Nanobody mutations at an interface with chicken 16 kDa beta-galactoside-binding lectin

The nanobody covers a surface of the chicken 16 kDa beta-galactoside-binding lectin made mostly of loops, where a small patch of alanine and proline lies among charged side chains and accessible backbone. All structures and binding effects described here are computational predictions, not measurements.

Target sequence: MEQGLVVTQLDVQPGECVKVKGKILSDAKGFSVNVGKDSSTLMLHFNPRFDCHGDVNTVVCNSKEDGTWGEEDRKADFPFQQGDKVEICISFDAAEVKVKVPEVEFEFPNRLGMEKIQYLAVEGDFKVKAIKFS

Starting nanobody: QWQLVESGGGLVQAGGSLRLSCTASGRVPSFYFAGWYRQTAGNEREWVAFIYGSGRIYYADSVKGRFTISRDNAKNTVYLQMNSLKPEDTAVYYCARGVRSGSGRYTEVYWGQGTPVTVSS

Backbone model:
Amino acid sequence: MEQGLVVTQLDVQPGECVKVKGKILSDAKGFSVNVGKDSSTLMLHFNPRFDCHGDVNTVVCNSKEDGTWGEEDRKADFPFQQGDKVEICISFDAAEVKVKVPEVEFEFPNRLGMEKIQYLAVEGDFKVKAIKFS
Amino acid sequence: QWQLVESGGGLVQAGGSLRLSCTASGRVPSFYFAGWYRQTAGNEREWVAFIYGSGRIYYADSVKGRFTISRDNAKNTVYLQMNSLKPEDTAVYYCARGVRSGSGRYTEVYWGQGTPVTVSS
């Protein structure tokens, strides 16, 4: 995936929300929203796949620790449409990471026991319009 | 081969106090976090307070200034002191503890059985 936006030196605390607003490209194959410590250590890799990596219309979630991917978690819901504007809210607590989109909330375990988000990257076929922290 | 036991819940009048206890029994590994969650009927479980192995503590906005989390490592116990209780604090309270699995890959979260707290007006 093409790396679009990278934000470092973040200090997002448990219960705070990272909101990514943008537009999914009209011919999107997939994109990801990544949060964690840095590019090698991710609390969450949130990867909607329209048609890539052998997946069709599947959200894949994973973690990464010191450059090594964890086990993929494939979600049942796919609330994304190519060409749509979307708002994706990510928050976490000690046990879970939550990704909220209109009418659907995804959950993913806080596998690495991370205490904050220091890093955000949006990759692939997604045009970022705004990033908000609350 | 270990488990969490909560105690200290019950019925209390608004403005009152309760102290919840969560004791780990058995062969308890070092924890990444320990904390408290709560759940009202028909709603998702929400976090209340937790303490990381580093000692860093976090509180939900709804309880800041009223609740205090603490630990006694010698007793393998985590406490939640709940002061100035309000009817909206009525819930089943669950303690949770995150530990690294035996394989060392992931944090596993263990949950207590739940302790009801009712705050009457």

Numbering is sequential along each chain, not by an antibody scheme. Binder F33, Y37, W47, F50 and V109 gather around target D93, A94 and A95. CDR2 also reaches target Q13, P14 and E115, while CDR3 meets target R111. Each candidate is made from and compared with the template, the best design so far.

The first candidate, R56->Y in CDR2, is predicted to bind more weakly. The arginine sits near the like charge of target K116, whereas the tyrosine only grazes target E115. Binder W47 and F50 lose contact with target G15 and P14, respectively, which may outweigh any relief from repulsion.

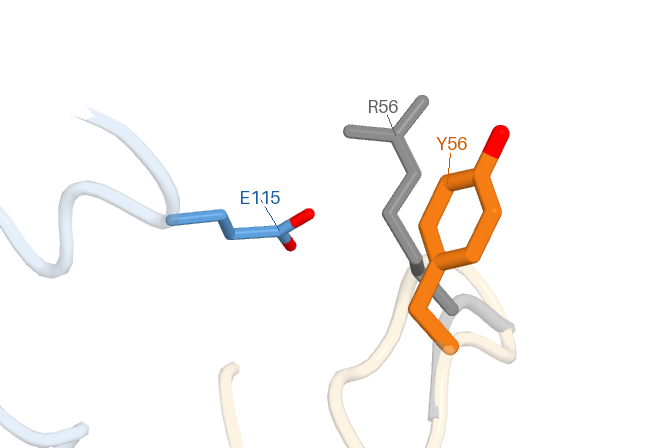
R56->Y beside target E115, with the old side chain gray, the new one orange and target residues blue. Dashes in these pictures mark polar contacts in a single prediction; the discussion ignores those that don't recur across predictions.

V109->T in CDR3 is computed to be favorable and enters the template. Both side chains rest against target A95, so the contacts do not explain the gain. Threonine keeps valine's branched shape but replaces a methyl with a hydroxyl, which may suit a partly exposed site.

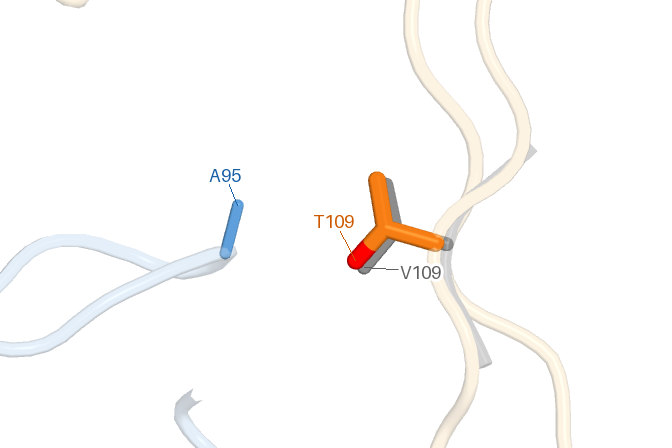
V109->T beside target A95.

Y58->M in CDR2 is predicted to be harmful. Methionine retains contact with target P14 but loses the tyrosine's hydrogen bond and packing with target Q13. New interactions elsewhere, including a salt bridge from binder E44 to target K98, apparently do not compensate.

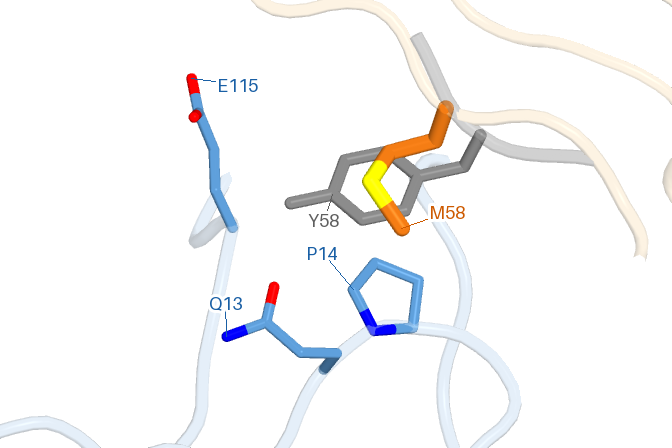
Y58->M with target Q13, P14 and E115.

Y52->N, also in CDR2, is predicted to be harmless, and the template stays as it is. The smaller asparagine keeps contact with target E115 but no longer reaches target A94. The backbone of binder G53 and S54 gains hydrogen bonds to target E115, possibly balancing the loss.

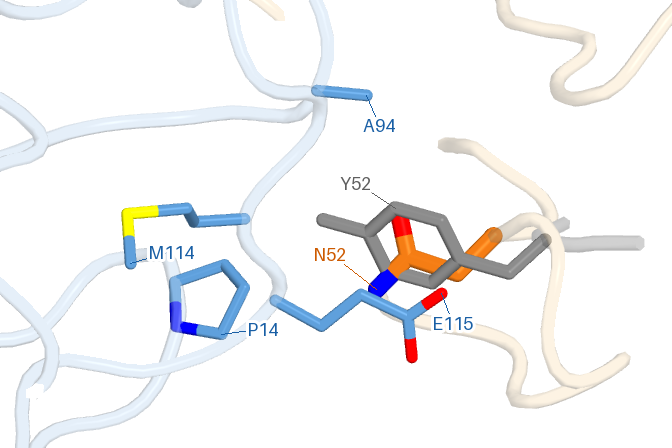
Y52->N with target P14, A94, M114 and E115.

A candidate combining S54->Y in CDR2 with T109->W in CDR3 is predicted to bind far more weakly. In the template, the serine brushes target E115 and the threonine lies against target A95. The candidate cannot be placed reliably on the target, so its contacts are unknown. Crowding by the large rings is plausible, but neither mutation can be blamed alone.

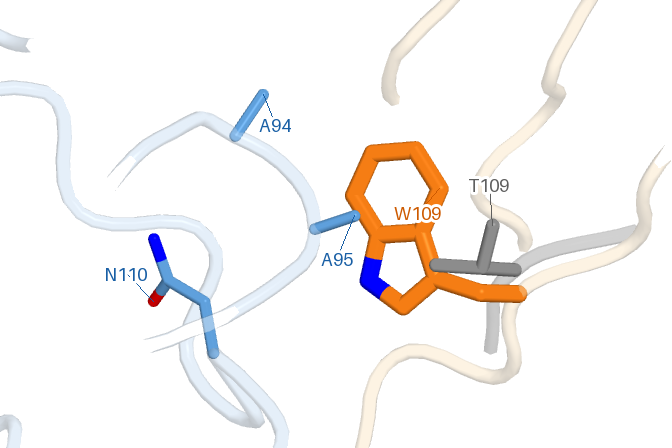
T109->W with target A94, A95 and N110.

Together, R105->G and T107->I in CDR3 are computed to be neutral and are not kept. Glycine gives up the arginine's light contacts with target E65 and T68 through G70. Isoleucine preserves the backbone hydrogen bond to target R111 and adds packing against target R111 and G113, so a loss and a gain may cancel.

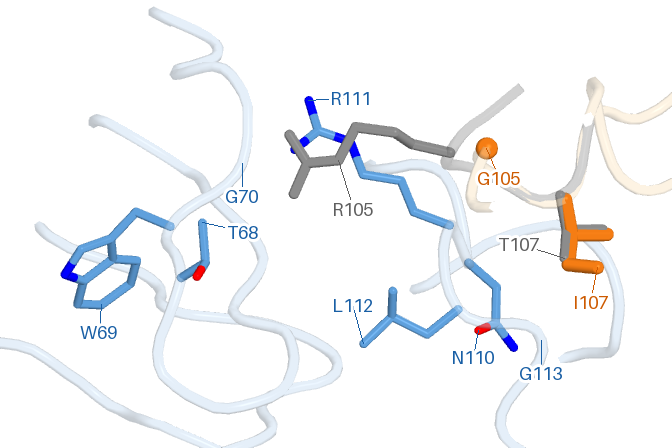
R105->G and T107->I with target T68 through G70 and N110 through G113.

Y106->R in CDR3 leaves predicted binding about the same and is not adopted. The tyrosine's hydrogen bond to the backbone of target E71 and its packing against target R111 give way to a positive charge near that arginine. A new hydrogen bond from binder Y32 to target E115 may offset some of the expected cost.

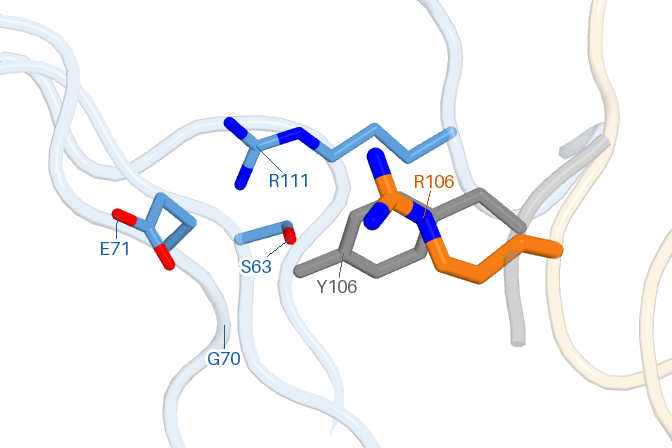
Y106->R with target S63, G70, E71 and R111.

Pairing F50->I with Y58->M in CDR2 is computed to be unfavorable. The phenylalanine spans target P14, D93 and A94, of which isoleucine reaches only A94, and methionine again loses target Q13. Thinner packing is a likely cause, although Y58->M is already unfavorable alone and the share of F50->I is uncertain.

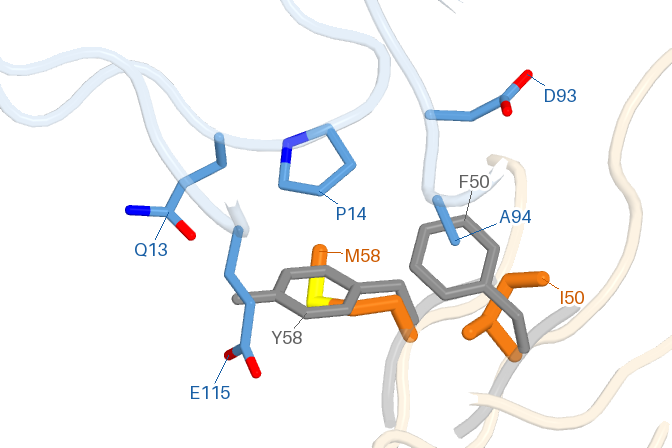
F50->I and Y58->M with target Q13, P14, D93 and A94.

Y58->V is predicted to be harmless, though it does not displace the template. Like methionine, valine keeps target P14 and loses target Q13, so that loss alone cannot explain the methionine result. Here binder Y32 gains hydrogen bonds to the backbone of target A94 and N110, and the shorter, less flexible valine may also be easier to accommodate.

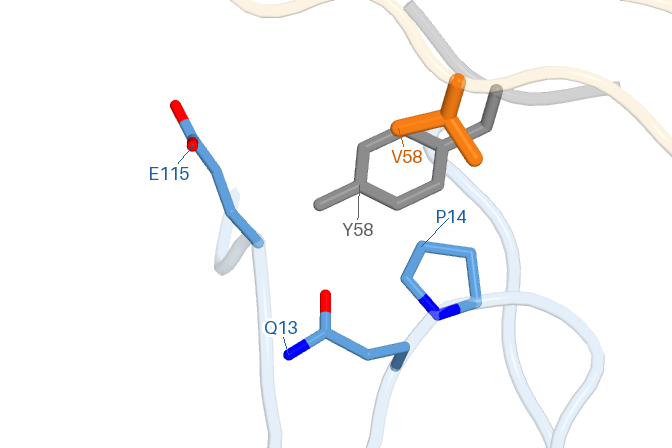
Y58->V with target Q13, P14 and E115.

The CDR3 pair Y106->R and E108->K is computed to make little difference and is set aside. This time the arginine forms a salt bridge with target E65 and lies along target R111, perhaps making up for the lost hydrogen bond to target E71. Binder position 108 has no persistent target contact with either charge.

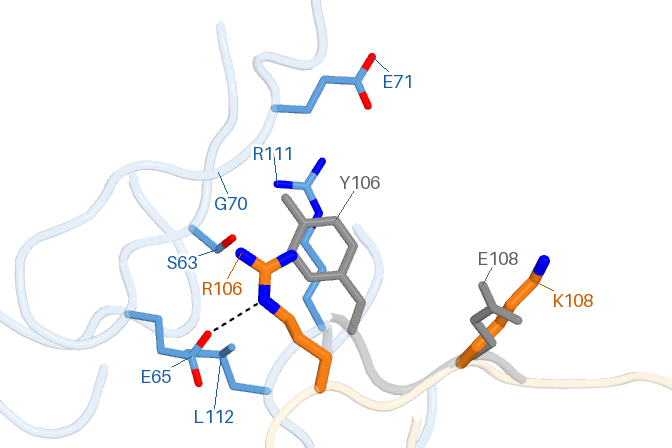
Y106->R and E108->K with target E65, E71, R111 and L112.

With R105->G alone, the nanobody is predicted to bind more weakly. Light contacts with target E65 and T68 through G70 are replaced by a glancing one with target R111, and glycine may also loosen CDR3. Since the same mutation is neutral alongside T107->I, the isoleucine probably compensates in that pair.

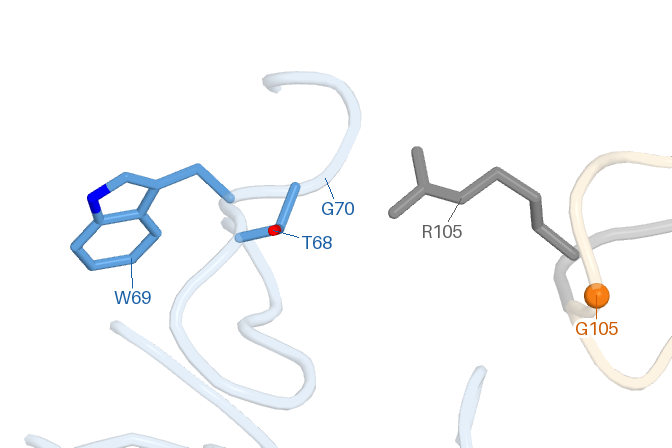
R105->G with target T68, W69 and G70.

Y106->W is predicted to be harmful. The larger ring lies against target G70, E71 and R111 but lacks the hydrogen bond to the E71 backbone. Arginine loses that bond without penalty, so bulk is the likelier cause. Consistent with this, binder Y37 and W111 lose packing against target A95, as does binder W47 against target G15.

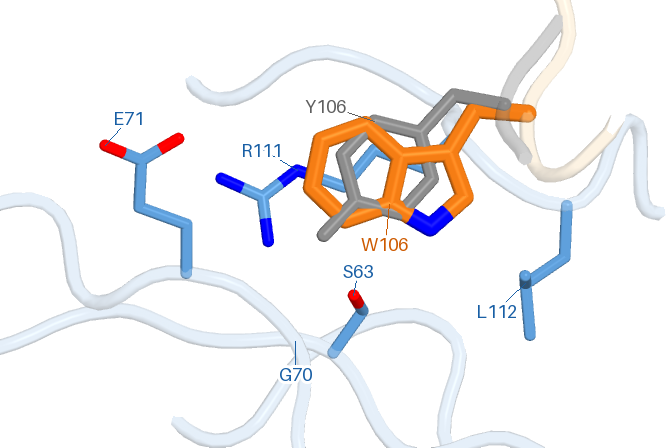
Y106->W with target G70, E71 and R111.

The candidate carrying G104->R and T107->V in CDR3 is predicted to bind slightly more tightly and becomes the template. Binder position 104 makes no lasting target contact before or after. Valine keeps the backbone hydrogen bond to target R111 and adds packing along target R111, L112 and G113, while binder Y52 gains a hydrogen bond to the backbone of target M114. The added packing resembles that of isoleucine, but neither mutation is isolated here.

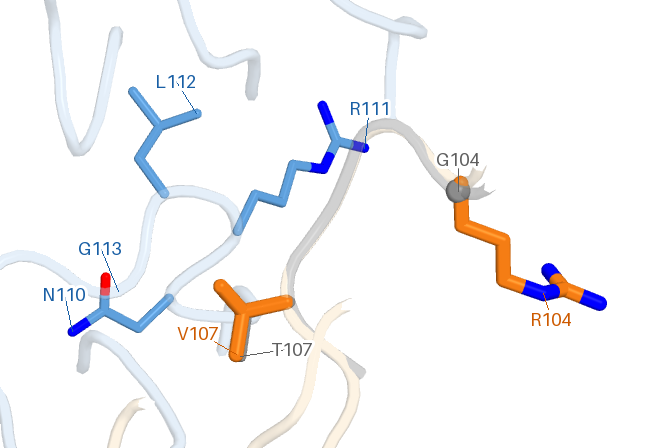
G104->R and T107->V with target N110 through G113.

Y52->L in CDR2 is computed to be neutral and is not carried forward. Leucine stays against target E115 but loses target A94 and the hydrogen bond to the backbone of target M114. Meanwhile, binder R105 replaces R100 as the salt-bridge partner of target E65. As with asparagine, the result suggests that the ring is dispensable.

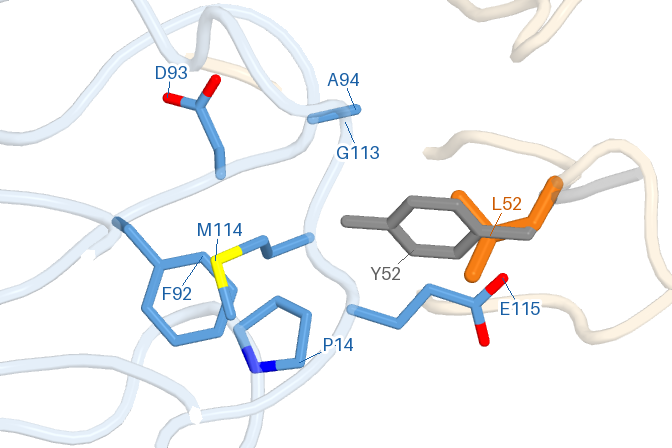
Y52->L with target P14, A94, M114 and E115.

Y32->I in CDR1 is predicted to be slightly helpful and is kept. The tyrosine skims target L112 and G113, and the isoleucine only G113. Binder R56 also comes near the like charge of target K116, so the contacts offer no clear reason for the gain.

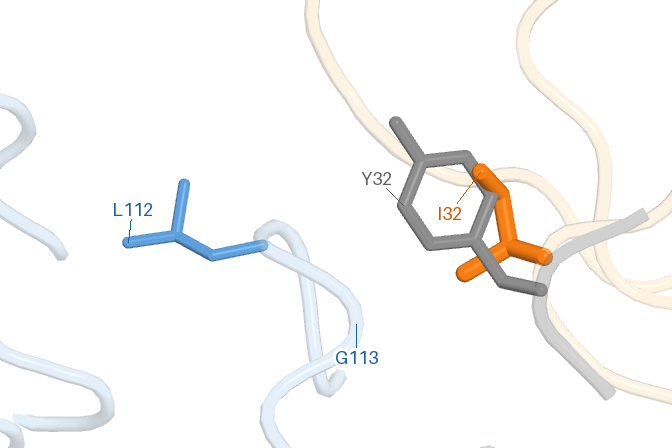
Y32->I with target L112 and G113.

The best design overall carries Y32->I, G104->R, T107->V and V109->T. It is predicted to bind far more tightly than the starting nanobody, with a confidently modelled interface.

Its sequence: QWQLVESGGGLVQAGGSLRLSCTASGRVPSFIFAGWYRQTAGNEREWVAFIYGSGRIYYADSVKGRFTISRDNAKNTVYLQMNSLKPEDTAVYYCARGVRSGSRRYVETYWGQGTPVTVSS

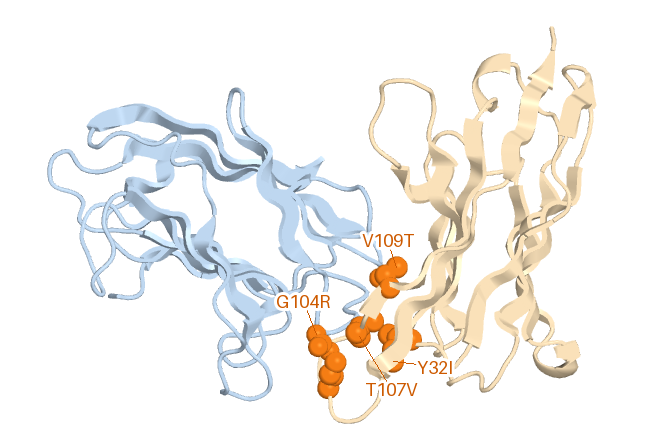
The whole final complex, with the target pale blue, the binder pale orange and side chains that differ from the start as orange spheres.

Against this target, the predictions favor an aromatic core of binder F33, Y37, W47 and F50 over target P14, G15 and D93 through A95, with Y37 supplying hydrogen bonds. This rests mainly on contacts, since only F50 is varied, and only in a pair. Beside target A95, they favor a small, polar threonine at binder position 109. At position 107, a branched nonpolar residue that keeps the backbone hydrogen bond to target R111 appears suitable, and at position 32 isoleucine is slightly preferred to tyrosine.

Elsewhere on the binder, position 52 accepts tyrosine, asparagine or leucine, position 58 tyrosine or valine, and position 106 tyrosine or arginine. The predictions favor keeping arginine over tyrosine at 56 and over glycine at 105. They argue against methionine at 58, tryptophan at 106, and large aromatic rings introduced together at 54 and 109.